The target is a Rieske domain-containing protein from Actinomycetaceae.

Target sequence: MSLQKVCQQNEIEPGEAKAVALADASGKNVRLAIIRDQAGDWFAVEELCPHGEVSLTEGEIGDCEVECWAHSAVFNLATGEATLPSPRPLITYPLTLDGDDVLVDVDAA

Starting nanobody sequence: QLQLVESGGGLVQAGGSMRLSCAASRNVDLLRMGWHRQAPGKQRELVAKIMGRSIYYADSVKGRFTISRDNTKNTVYLQMNSLKVEDTAVYYCAARDLSGSEEYWGQGTQVTVSS

Modelled complex:
Amino acid sequence: MSLQKVCQQNEIEPGEAKAVALADASGKNVRLAIIRDQAGDWFAVEELCPHGEVSLTEGEIGDCEVECWAHSAVFNLATGEATLPSPRPLITYPLTLDGDDVLVDVDAA
Amino acid sequence: QLQLVESGGGLVQAGGSMRLSCAASRNVDLLRMGWHRQAPGKQRELVAKIMGRSIYYADSVKGRFTISRDNTKNTVYLQMNSLKVEDTAVYYCAARDLSGSEEYWGQGTQVTVSS
Repeated sequence: MSLQKVCQQNEIEPGEAKAVALADASGKNVRLAIIRDQAGDWFAVEELCPHGEVSLTEGEIGDCEVECWAHSAVFNLATGEATLPSPRPLITYPLTLDGDDVLVDVDAA
Repeated sequence: QLQLVESGGGLVQAGGSMRLSCAASRNVDLLRMGWHRQAPGKQRELVAKIMGRSIYYADSVKGRFTISRDNTKNTVYLQMNSLKVEDTAVYYCAARDLSGSEEYWGQGTQVTVSS
């Protein structure tokens, strides 16, 4: 499976996020957070915090970071690296801007 | 301190291909890396940018240029295909620290596309 459209660029302002779901190549639903960081750059990551299963779209968004509100794990949006208490890194996905469209490849995690 | 050195530029026929390299003096996987260009008499413009697994291309190069990164070599590439005379410019590699606002620039490499 290749790139799929998740939204238009004007749907998300810097410091905001949107939850979306896409089908992967096997037809399984993948829940994503599409995050625009404070610098205005775009990232696609798994929606639910690995530790507490709360939506990262509700978290505190910084420069290339998001903090889960429930237990304050902080994730690097570029690499997925995480602070405690997260038990593992955040899953990240390739994202490409194509004109006004935001596209994600959920099969290349 | 971060130092960026571009290479790979030169003269190429229209319709041809060229690959630019930007070697960094330290690890670049946590940087916002990009290519800009400046044609004679024009303003410098962003051509492509890579941030983690997110990629941007300017409309003028979409489908023809590909940015990529090799973290083991601390190097960012710009593969340029189907080159046009309008792509003639000095190409600059740039980086921005994730936690700061400092920008770093290379000295540029000339790309000349002849018809």

All structures and binding effects described here are computed predictions, not measurements.

The first mutant combines Arg53Tyr in CDR2 with Glu103Asp in CDR3. The nanobody's Arg53 hydrogen-bonds to the backbone of target Thr92 and Ala108, lies against target Thr92, Tyr93, Pro94 and Ala109, and pairs its main chain with target Leu95, while Glu103 has no lasting contact. Together the edits are predicted to diminish binding, so the starting nanobody remains the parent sequence, the best design so far. The mutant cannot be placed reliably, and neither edit can be blamed alone.

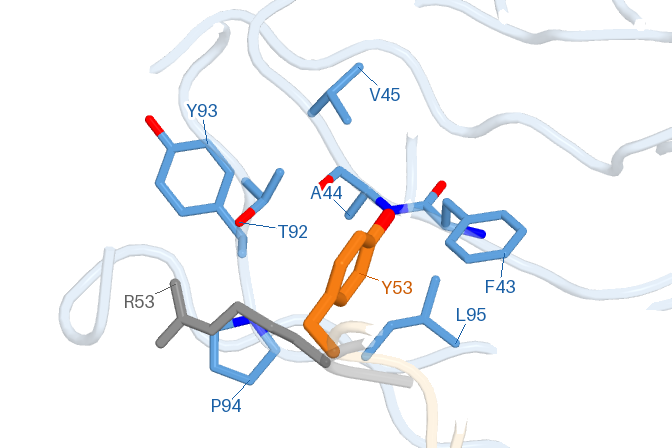
Arg53Tyr is overlaid on the parent's pose near target Phe43 and Thr92 to Leu95, with the old side chain gray, the new one orange and target residues blue. The close-ups each come from a single predicted structure, whose polar contacts are dashed; the description keeps to bonds found in a majority of the models.

Ser99Thr alters a CDR3 serine that has no stable partner on the target. The edit is predicted to boost binding greatly and enters the parent sequence. Thr99 rests against target Glu65, and the nanobody's Arg32 and Arg96 gain salt bridges to target Asp63. The added methyl group may help settle CDR3 beside this acidic loop.

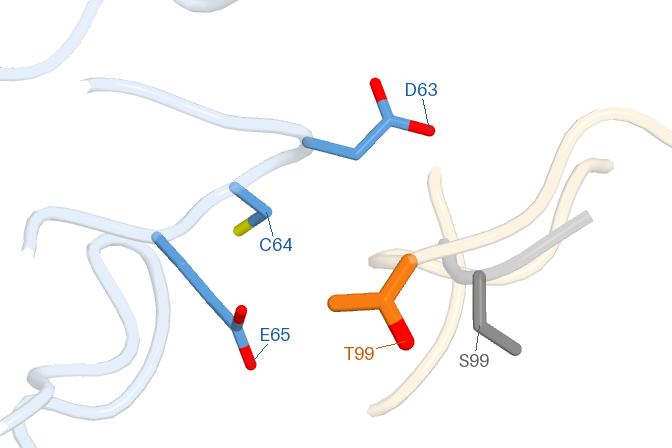
Ser99Thr is shown with target Asp63, Cys64 and Glu65.

Arg53Gly removes the side chain that spans the target's Thr92 and Ala108 loops. A large loss of binding is predicted, and no dependable complex emerges. Glycine probably leaves the surface around target Pro94 uncovered and loosens CDR2.

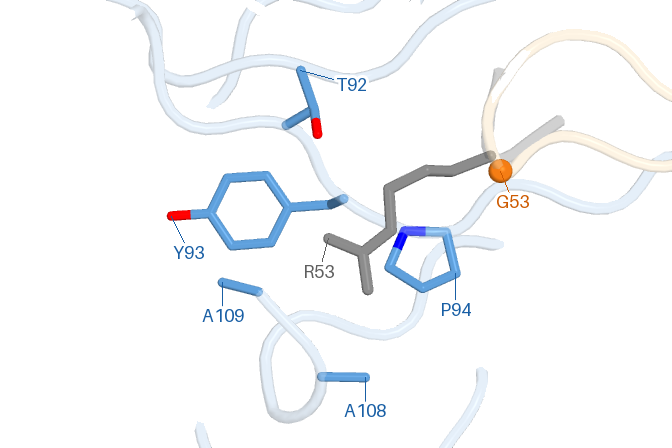
Arg53Gly is overlaid on the parent's pose beside target Thr92, Tyr93, Pro94, Ala108 and Ala109.

In CDR3, Arg96Ile replaces the arginine that now forms a salt bridge with target Asp63. This is predicted to diminish binding sharply, leaving the nanobody's position uncertain. A short, branched hydrocarbon plausibly suits these acidic surroundings less well than a long cation.

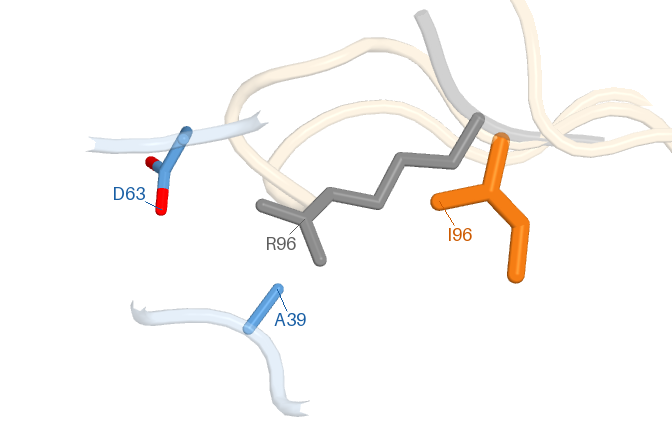
Arg96Ile is shown with target Ala39 and Asp63.

Ile55Gly changes a CDR2 residue whose main chain hydrogen-bonds to that of Leu95 and Leu97 in a target strand. Predicted binding falls steeply, and the complex is poorly defined. Glycine retains the atoms needed for these bonds, so the likely cost is flexibility: β-branched isoleucine favors the extended shape that strand pairing requires.

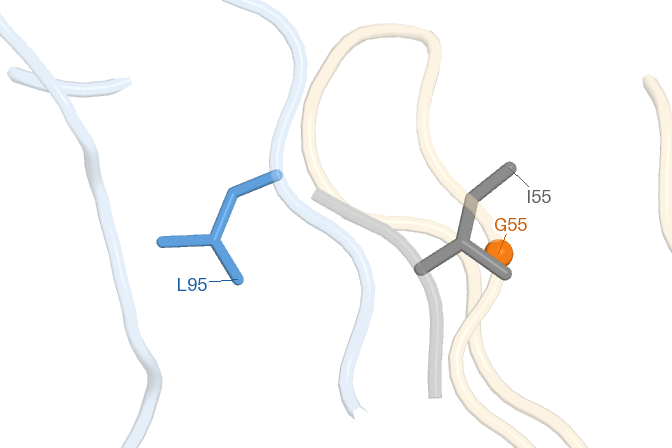
Ile55Gly is overlaid on the parent's pose next to target Leu95.

Tyr56Met exchanges the neighboring CDR2 ring, which leans on target Leu97, for a flexible chain. Binding is predicted to stay about the same, and the parent sequence keeps tyrosine. Methionine covers the same leucine, suggesting that nonpolar contact suffices here.

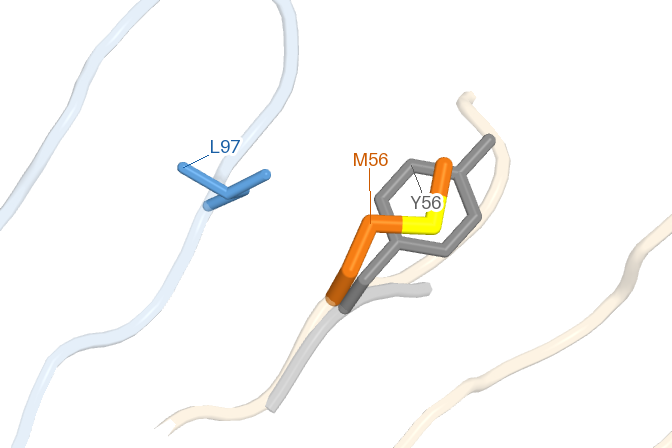
Tyr56Met is shown with target Leu97.

Arg53Phe puts an aromatic ring where arginine runs along target Thr92 to Pro94. The computed result is greatly diminished binding, with no trustworthy placement. A broad, rigid ring may fit poorly between the target's loops.

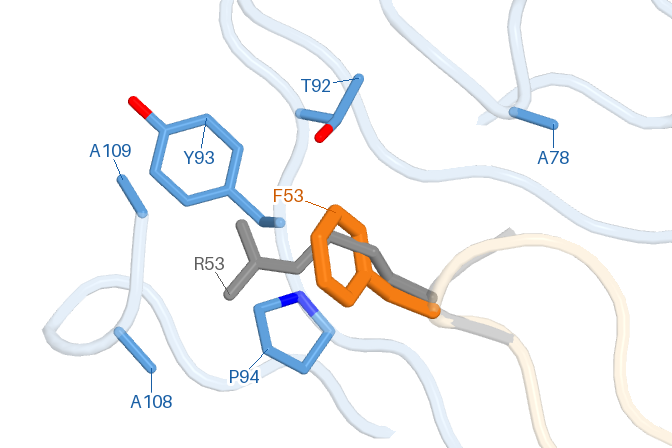
Arg53Phe is overlaid on the parent's pose among target Ala78, Thr92 to Pro94, Ala108 and Ala109.

Arg53Tyr, now made alone, offers a ring with a hydroxyl in place of the arginine that bonds to the target backbone. It is predicted to diminish binding severely. No reliable contacts can be assigned, but the hydroxyl apparently does not compensate for the ring's shape.

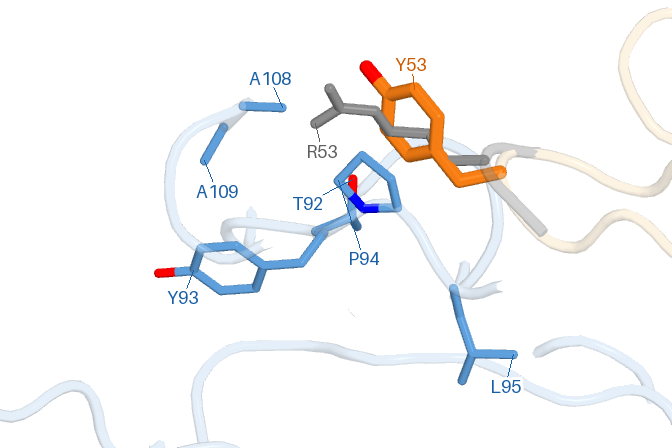
Arg53Tyr is shown with target Thr92 to Leu95, Ala108 and Ala109.

Arg96Leu substitutes leucine for the CDR3 partner of target Asp63. Much weaker binding is expected, and the mutant finds no settled orientation. Since leucine and isoleucine fare alike, lost charge or reach seems a likelier cause than the position of the branch.

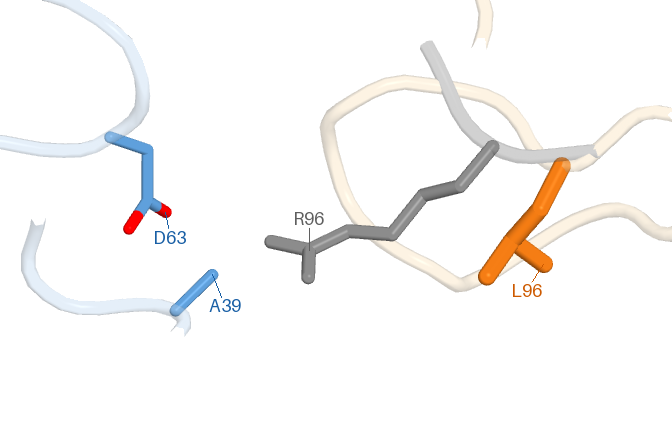
Arg96Leu is shown with target Ala39 and Asp63.

Thr99Gly removes the CDR3 side chain that meets target Glu65. Modelled binding drops markedly, with no well-defined complex. The missing contact and a more mobile loop could both contribute.

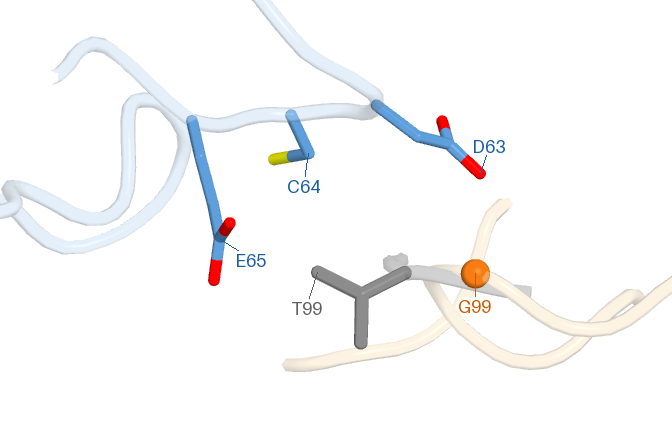
Thr99Gly is shown with target Asp63, Cys64 and Glu65.

The next mutant pairs Met51Thr in CDR2 with Thr99Ser in CDR3. Met51 lies against Asp41 and Phe43 on a target strand, and Thr99 against target Glu65. The pair is predicted to boost binding, and both edits are carried forward. Thr51 keeps the Phe43 contact and hydrogen-bonds to Asp41, while Ser99 only grazes target Asp63, which loses its salt bridges to nanobody Arg32 and Arg96. A compact residue may fit position 51 better, although this mutant does not separate the edits.

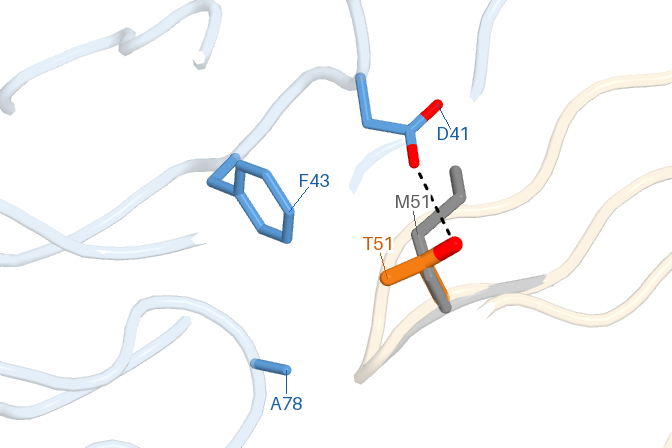
Met51Thr is shown with target Asp41, Phe43 and Ala78.

Arg53Tyr is then made in this new parent sequence, where arginine still bonds to the backbone of target Thr92 and Ala108 and touches Tyr93 and Pro94. The prediction is a large loss of binding, without a credible arrangement of the complex. The apparent mismatch of the ring thus persists across backgrounds.

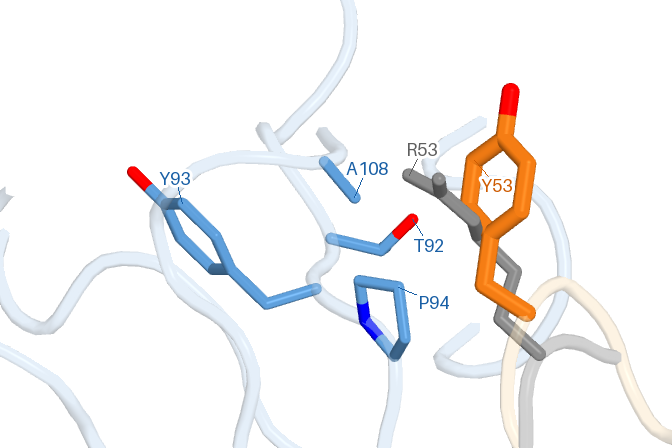
Arg53Tyr is shown with target Thr92, Tyr93, Pro94 and Ala108.

Asp29Glu lengthens a CDR1 side chain that only just reaches Thr79 in a target loop. Predicted to boost binding, the edit joins the parent sequence. Glu29 makes fuller contact with that threonine, probably because the extra methylene adds reach without changing the charge.

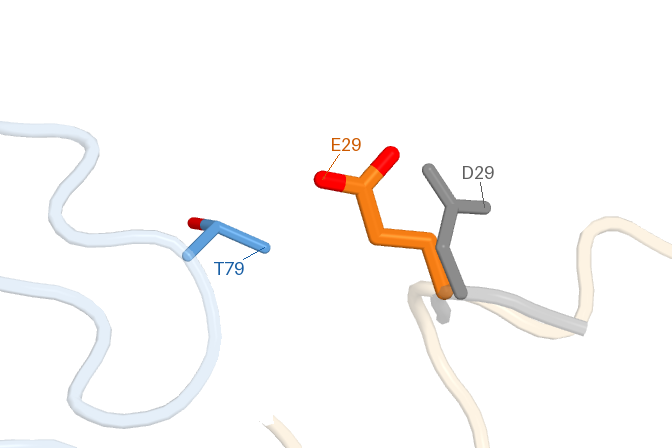
Asp29Glu is shown with target Thr79.

Gly52Leu and Arg53Val change adjacent CDR2 residues. The glycine brushes target Ala78, while the arginine contacts target Thr92 and Pro94 and retains its hydrogen bonds. Together they are predicted to diminish binding strongly, and the binding mode is unresolved. Leucine may crowd the target or valine may be too short, but their effects cannot be distinguished.

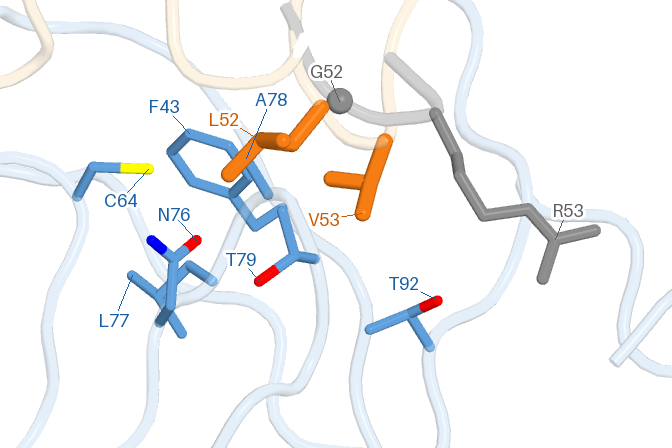
Gly52Leu and Arg53Val are overlaid on the parent's pose near target Phe43, Cys64, Asn76 to Thr79 and Thr92.

Ser99Thr is applied again, this time to a serine in glancing contact with target Asp63. Predicted binding is essentially unchanged, so serine stays. Threonine sits more fully against Asp63, but no salt bridges are gained, which may explain why its earlier benefit does not recur.

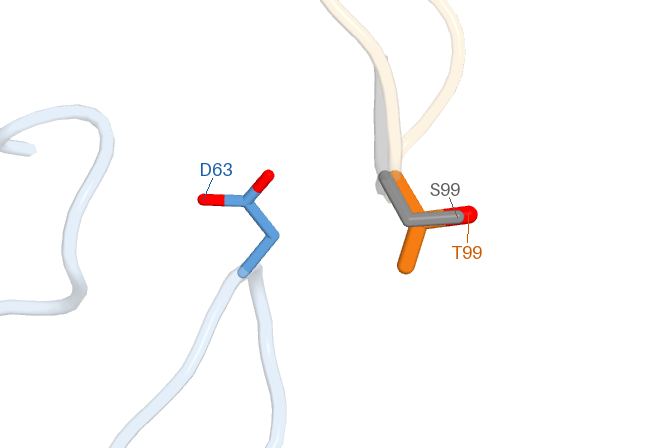
Ser99Thr is shown with target Asp63.

Arg96Met places a long, neutral chain where the CDR3 arginine now only skims target Ala39. The edit is predicted to diminish binding. Met96 has no persistent contact, and nanobody Leu98 loses touch with target Ala78. Arginine may therefore help position CDR3, or complement the target's negative charge, even without a salt bridge.

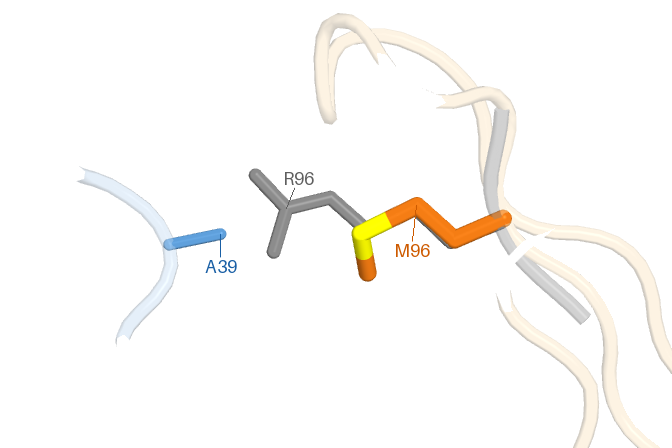
Arg96Met is shown with target Ala39.

Thr51Val swaps a hydroxyl for a methyl on the CDR2 residue that hydrogen-bonds to target Asp41 and abuts Phe43. A boost in binding is predicted, and valine passes into the parent sequence. Val51 gives up the hydrogen bond but stays against the ring. A nonpolar group probably suits that ring better, and Asp41 still has partners in nanobody Arg32 and Lys49.

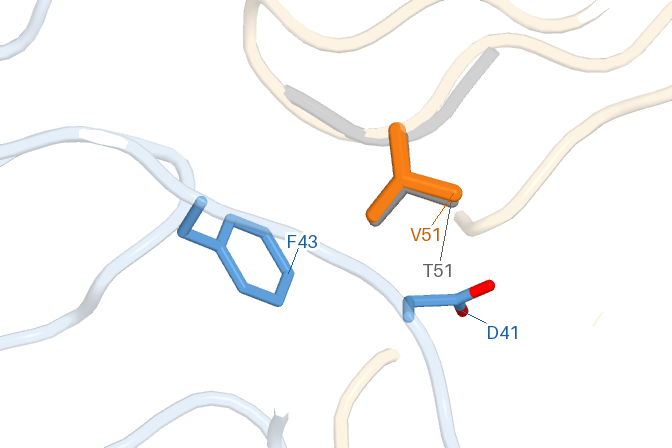
Thr51Val is shown with target Asp41 and Phe43.

Arg53Leu introduces an aliphatic residue where arginine bonds to the backbone of target Thr92 and Ala108 and lines Tyr93, Pro94 and Ala109. Little change in binding is predicted, and arginine is retained. Leucine loses the side-chain hydrogen bonds but preserves contact with target Thr92 to Pro94 and the main-chain bond to Leu95. Nanobody Ile55 trades its backbone bond with target Leu97 for one with Thr96, and framework Lys62 gains a bond to the Leu97 backbone. Aliphatic packing may thus matter more than charge at position 53.

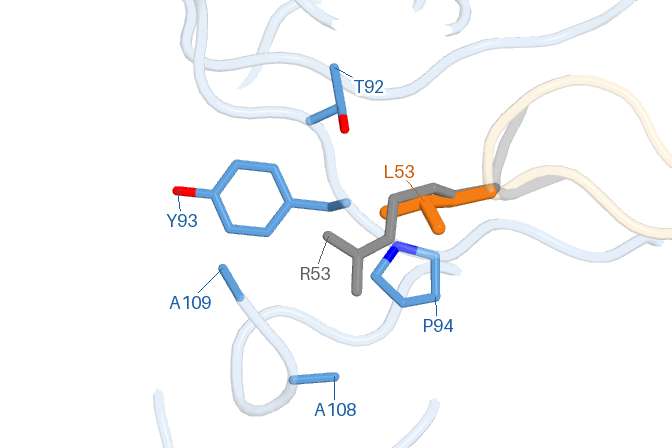
Arg53Leu is shown with target Thr92, Tyr93, Pro94, Ala108 and Ala109.

The best design of the series differs from the start by Asp29Glu and Met51Val and is predicted to bind far better, through a confidently modelled interface.

Final nanobody sequence: QLQLVESGGGLVQAGGSMRLSCAASRNVELLRMGWHRQAPGKQRELVAKIVGRSIYYADSVKGRFTISRDNTKNTVYLQMNSLKVEDTAVYYCAARDLSGSEEYWGQGTQVTVSS

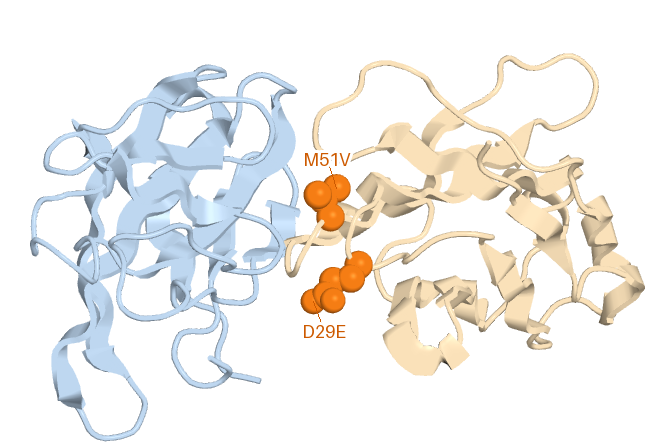
The final complex is shown with the target pale blue, the nanobody pale orange and the side chains that differ from the start as orange spheres.

The predictions favor a binder whose CDR2 pairs with the target's Leu95 to Leu97 strand through the main chain of positions 53 and 55, with Ser54 bonding to the backbone of target Trp42. Position 53 is best served by arginine or leucine, position 55 by isoleucine over glycine, and position 51 by a compact nonpolar residue against target Phe43. Position 56 accepts tyrosine or methionine.

Around this core, basic residues meet the target's acids: nanobody Arg32 pairs with Asp37 and Asp41, Lys49 with Asp41, and Lys62 with Asp98, although these positions are not varied. Glutamate is preferred at binder position 29 and arginine at 96, while threonine's advantage over serine at 99 depends on the background. The predictions argue against aromatic rings at 53, hydrophobic replacements at 96, and glycine at 53, 55 or 99.